# Mutations in a minibinder for Dnd system-associated protein 4

The target was Dnd system-associated protein 4 from Acidimicrobiales.

Target sequence: MVSSSRDYNPFSNIDLHIPAAFLEDVRRYAASQSGEGEGSQGILPFRRYVDLWTLAIAIGAAENNFMTLSSSDQHRFIQGSVLQGDVSRIEFLQLIAIAHAEDPYVISDPRRVIEIADGYAAGGIQILLDWLISGTFTPIQSLTKNLLVYSDEKTRSQ

Starting minibinder: MRRRRRRRFERRKRGIQRRFREAIRDGADLDEFFEILEEFKELLRSGGVERAEDLEPFKILVAAALRLARR

Backbone model:
């Protein structure tokens, strides 16, 4: 058996997107540079933009809120090369795409997988940003609390 | 002191991630996914969360559980 997980990235040449309207808010809650705010990790909830994008996808999928973006509304947010070797995240994106398309063969089309992911990110990003805002708690405390409350409500109502 | 608490949190988090992957591989039902989710929620309530990265297994578990519930 040969492992090639280090080389595995079907998305290396595909950009990841969010709606342009959210770029300023995203920069407020995620560090794009590792040299900034290292001692203040409790203040910035996301160490990388891709982490924010990924949670937004999960929220959008949980809400069944898929949003098609026009090319004029999209912003190139992250290069897909950042996914290099991130097998867990790649598998997550593929699972979301399979659930959306109801067709496991969708994963043979990596551009479609990312298009689906971007659509759910767009559908979830406003909710995610709302969860980060609180007058009382730090952003990471607010996010954690809102995620716990949300999860409890979803499992109870079903 | 704080490093010990952080290492314990991360080990518990990784154990939960492994359970999630095994549950998917073995075709676990929705009840098993919710059990893993409840364990992870208790870990989060313990107060060890320092960054959104710590929530990654929760994102995967929630998304997978909701997807299975829709089928």

All structures and binding effects described here were predicted by computation, not measured in the laboratory.

## A52K

The A52K mutation, in the binder's third helix, was predicted to impair binding. The original alanine rested against target F46 and formed a backbone-to-backbone hydrogen bond with target P45. With lysine, the binder could not be placed reliably. A long, charged side chain may have been hard to accommodate where the two backbones came so close.

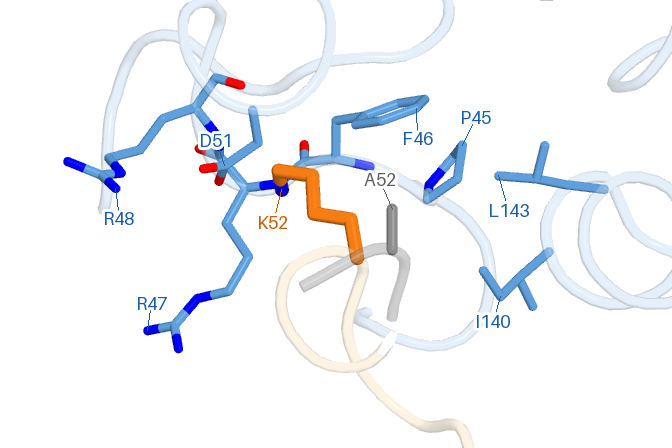
A52K is overlaid on the earlier pose near target P45, F46 and R47, with the old side chain gray, the new one orange and target residues blue. Here and below, any dashes link polar atoms that lie close in one sampled model; the discussion ignores those that don't recur across predictions.

## L44N

Replacing L44 in the binder's second helix with asparagine gave a design that ranked lower than the starting sequence. The leucine had lain against target L148, and the mutant had no dependable binding pose. A shorter, polar side chain was probably a poor substitute in this hydrophobic pairing.

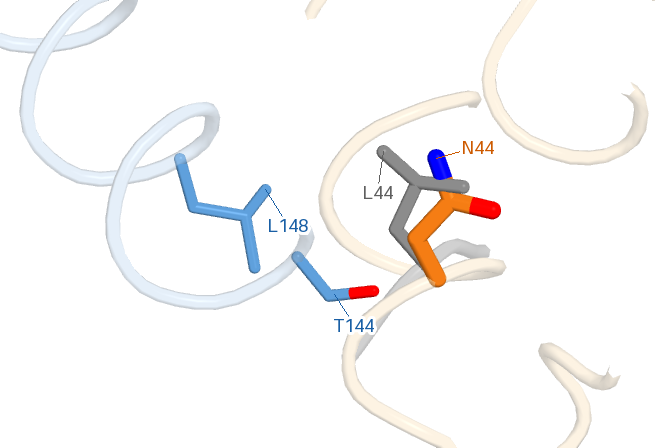
L44N is shown with target T144 and L148.

## A52V

The A52V design was inferior to the starting binder by the score. Its pose was uncertain, so neither the hydrogen bond to target P45 nor the contact with F46 could be confirmed. Valine is nonpolar like alanine, but bulkier and branched next to the backbone. Together with the lysine result, this pointed to limited room at position 52.

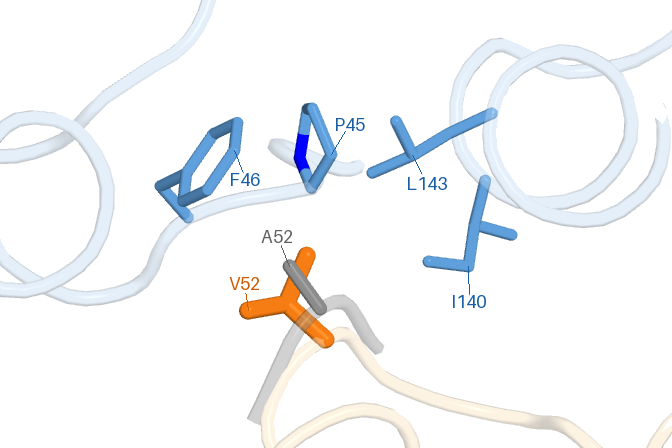
A52V is shown with target P45, F46, I140 and L143.

## L55V

Shortening binder L55 to valine, in the third helix, was predicted to diminish binding. Leucine had reached target L143 and L147, whereas valine yielded no trustworthy arrangement of the complex. Both residues are hydrophobic, so the likely problem was shape: valine has less reach and is also less comfortable in a helix.

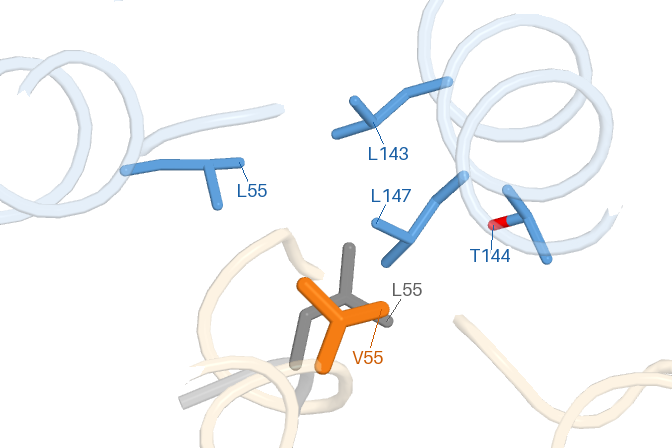
Binder L55V is shown with target L55, L143, T144 and L147.

## E53I

The E53I mutation, also in the third helix, ranked far below the starting design. The glutamate had formed a salt bridge with target R47, despite lying near the similarly charged target D51. Isoleucine left the binding pose unresolved. The attraction to R47 may have been worth more than any relief from repulsion by D51.

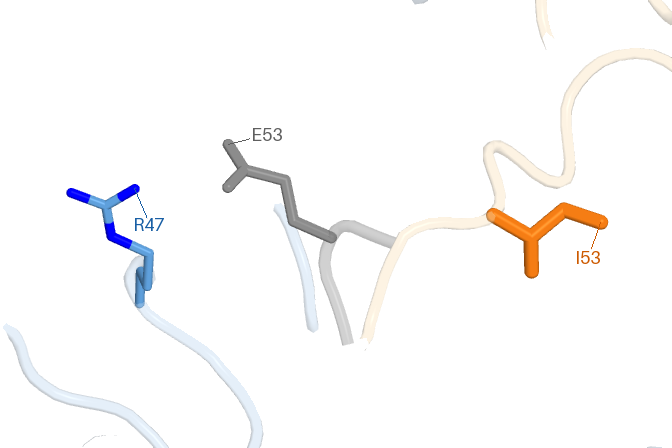
E53I is overlaid on the earlier pose beside target R47.

## R67K

Exchanging R67 for lysine, late in the binder's third helix, left predicted binding essentially unchanged. Arginine had touched target A99, while lysine found no lasting partner. Elsewhere, binder K41 gained a contact with target S151, binder F58 met target I59, and binder K59 formed a hydrogen bond with target S88. These changes brought no net advantage, and the starting design remained the current lead.

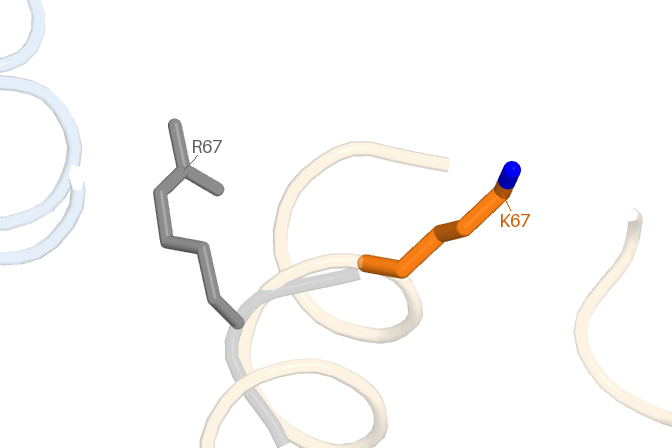
R67K is shown with the old binder overlaid on the new pose and no target residue close enough to draw.

## A52G and L66E

Together, A52G and L66E in the third helix were predicted to improve binding greatly, and this design became the current lead. Glycine kept the backbone hydrogen bond to target P45 but gave up the contact with F46. At position 66, leucine had rested on target A62, whereas glutamate only grazed target A99.

Binder K41, F58 and K59 gained the same contacts seen with R67K, where they had brought no benefit, so the contacts did not readily explain the gain. Glycine may have eased the close approach of the backbones, consistent with the lysine and valine results. Neither mutation was tested alone, however, so neither could be given the credit.

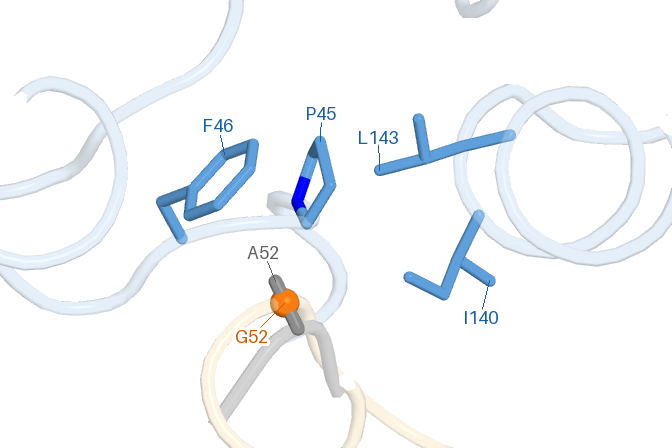
A52G is shown with target P45, F46, I140 and L143.

## K59M

The K59M mutation, in the middle of the third helix, was predicted to boost binding and was carried forward. Lysine had formed a hydrogen bond with target S88 and leaned on target F92. In a shifted pose, methionine instead nestled among target L55, A58, I59, L147 and Y150. A flexible, uncharged side chain plausibly suited this largely hydrophobic pocket better than one with a charged tip.

Binder F58 lost its contacts with target L55, A58 and I59 as methionine took them over. Binder E53 came against target D51, and binder E56 reached target T54 while also approaching the negative charge of D51.

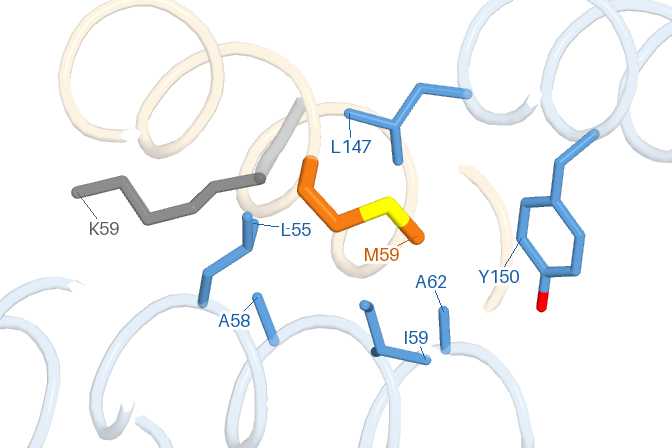
K59M is shown among target L55, A58, I59, A62, L147 and Y150, with the old binder overlaid on the new pose.

## R67I

With R67I, the design ranked higher than the current lead and replaced it. In that lead, arginine had both touched target A99 and formed a hydrogen bond to its backbone. Isoleucine retained only the nonpolar contact. Nearby, binder A63 and E66 gained contacts with target A58 and A62, respectively, and binder R70 formed a hydrogen bond to the backbone of target A61.

A compact hydrophobic residue may have let this end of the helix settle more closely. That reading also fitted the earlier lack of benefit from lysine, which is long and charged like arginine.

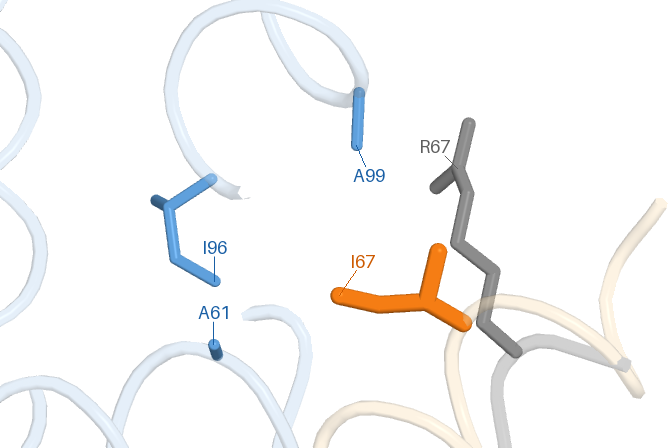
R67I is shown with target A61, I96 and A99.

## A69K

The A69K design, altered near the end of the third helix, ranked about level with the current lead and was not retained. Alanine had only brushed target Q158. Lysine made fuller contact with it and added a hydrogen bond to the backbone of target K154. At the end of the target chain, such interactions may have gained too little to repay the cost of restraining a flexible side chain.

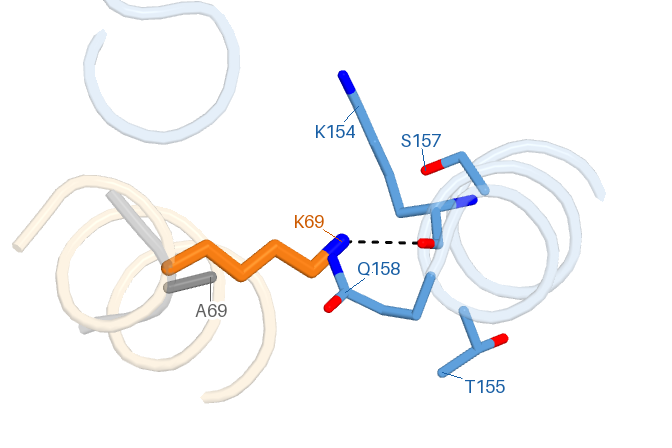
A69K is shown with target K154, T155, S157 and Q158.

## R51S

Introducing R51S in the loop before the binder's third helix had little predicted effect on binding, and arginine was kept. It had lain against target R47, bringing two positive charges together. Serine removed both the repulsion and that contact, and only skimmed target P45 and I140. The two effects may have roughly cancelled.

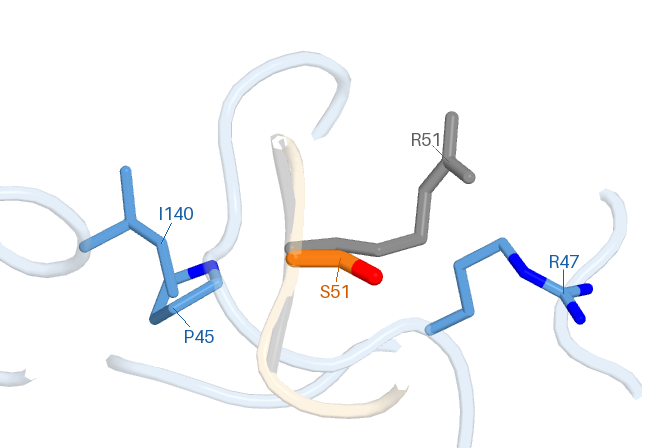
R51S is shown with target P45, R47 and I140.

## L55Y and R71N

The combination of L55Y and R71N was far inferior to the current lead by the score. Tyrosine preserved leucine's contacts with target L143, T144 and L147 and added a hydrogen bond to T144. Neither residue at the binder's terminal position 71 engaged the target consistently.

Elsewhere, binder V49 lost target I140, binder K41 lost its hydrogen bond to target S151, and binder E38 no longer lay near target D152. The larger ring may have disturbed the fit, which, with the valine result, suggested a preference for leucine's size. A contribution from R71N could not be excluded.

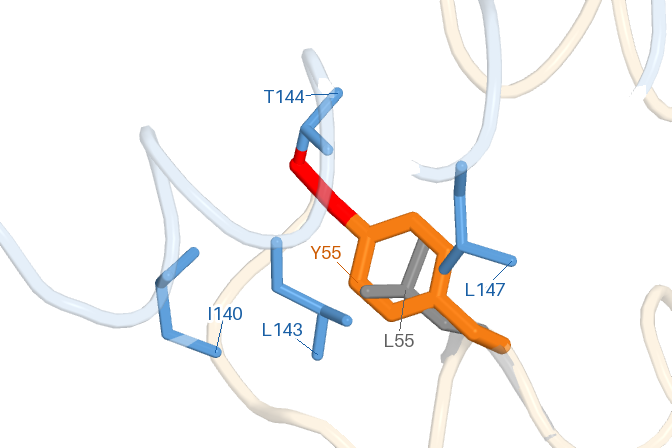
Binder L55Y is shown with target I140, L143, T144 and L147.

## R45L and V62I

Pairing R45L in the second helix with V62I in the third made no appreciable difference to the ranking, and neither was adopted. Leucine maintained arginine's contact with target L148 but could not form its salt bridge to D152. Isoleucine kept valine's contact with target Y150 and also reached S151. Meanwhile, binder K41 lost its interactions with S151, and binder E38 no longer sat near D152. Gains and losses may have balanced, though the separate effects were unknown.

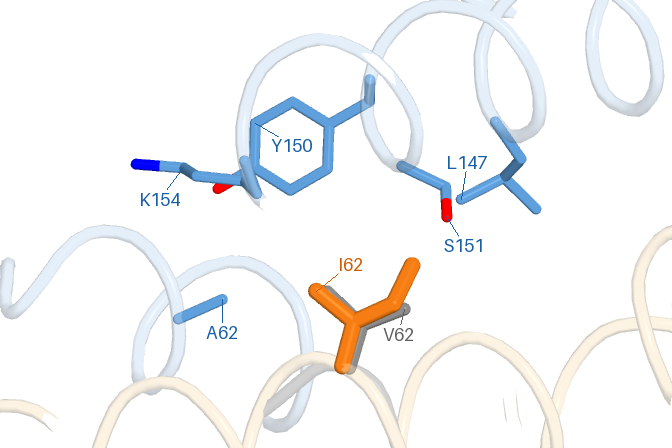
V62I is shown with target A62, L147, Y150, S151 and K154.

## L44F and R70Y

A large drop in binding was predicted when L44F and R70Y were introduced together. Phenylalanine still touched target L148, as leucine had. At the end of the third helix, tyrosine made no persistent contact, losing arginine's hydrogen bond to the backbone of target A61 and its contact with N64. Binder R45 also parted from target L148, and binder V62 from target Y150. Crowding at position 44, lost anchoring at position 70, or both could have been responsible.

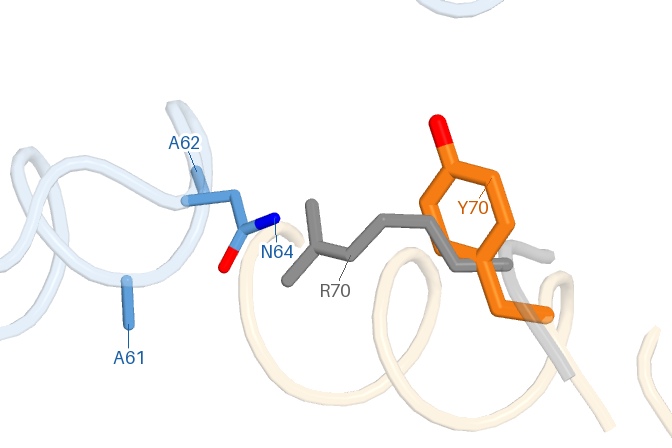
R70Y is shown with target A61, A62 and N64.

## L44E

On its own, L44E ranked far lower than the current lead. Where leucine had pressed against target L148, glutamate made only glancing contact with T144 and L148. Binder K41 and R45 lost their contacts with L148 too, and binder E38 no longer lay near target D152. As with asparagine, a polar group seemed ill suited to this hydrophobic spot, and it may have loosened the neighboring turns of the helix from the target.

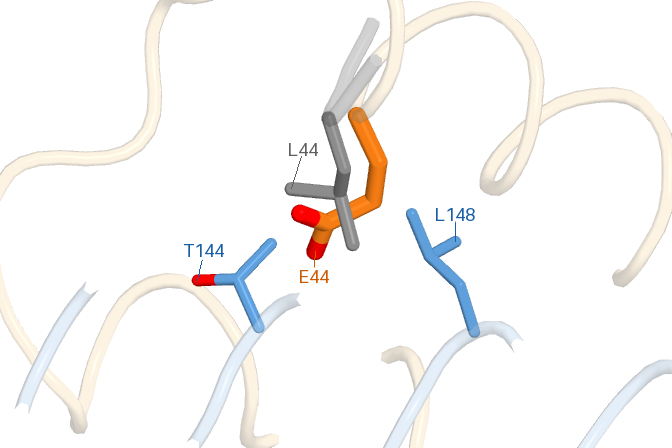
L44E is shown with target T144 and L148.

## E38I

The E38I mutation in the second helix was about equal to the current lead by the score and was not kept. Glutamate had been close to the like charge of target D152, while isoleucine had no stable contact with the target. The repulsion was presumably weak, perhaps offset by binder K41 and R45, which both formed salt bridges with D152 in the lead.

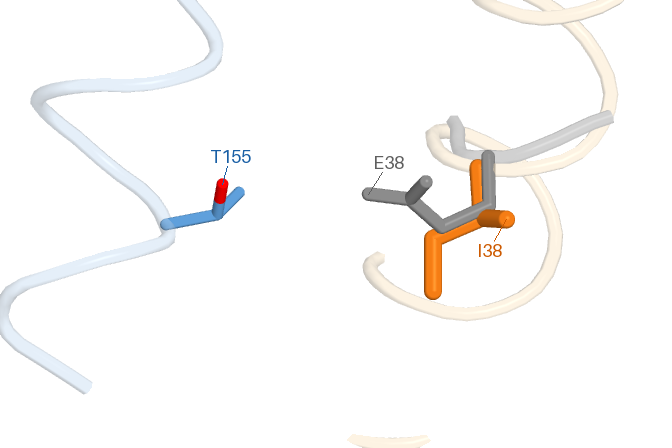
E38I is shown with target T155.

## The resulting binder

The best design carried A52G, K59M, L66E and R67I, ranked far higher than the starting binder, and had a confidently predicted interface.

Final sequence: MRRRRRRRFERRKRGIQRRFREAIRDGADLDEFFEILEEFKELLRSGGVERGEDLEPFMILVAAAEILARR

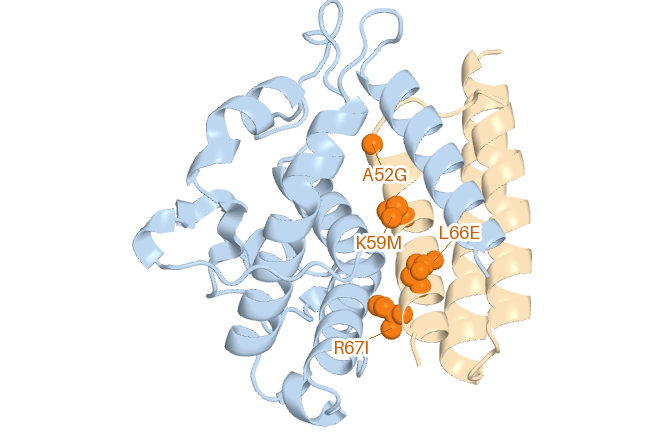
The final complex is shown with the target pale blue, the binder pale orange and the mutated side chains as orange spheres.

## What the target favored

The predictions favored a hydrophobic center supplied by the binder's second and third helices. Leucine was preferred at binder position 44, against target L148, and at 55, against target L143, T144 and L147. Methionine at 59 suited the pocket formed by target L55, A58, I59, L147 and Y150, and isoleucine at 67 suited the surface at target A99. Position 52 appeared to need a very small residue beside target P45, although glycine's benefit was never separated from that of L66E.

Around this center, the predictions favored keeping glutamate at binder position 53 near target R47. Binder K41 and R70 supplied hydrogen bonds, but their individual importance was not established. Positions 38, 51 and 69 tolerated the substitutions tried, as did 45 and 62 in combination.

The changes to avoid were polar residues at binder position 44, side chains larger than alanine at 52, isoleucine at 53 and a shortened side chain at 55. Aromatic residues at 44, 55 and 70 were also suspect, though tested only alongside other mutations. Overall, a well-fitted nonpolar side chain was a better guide to predicted binding than an extra hydrogen bond or the removal of a nearby like charge.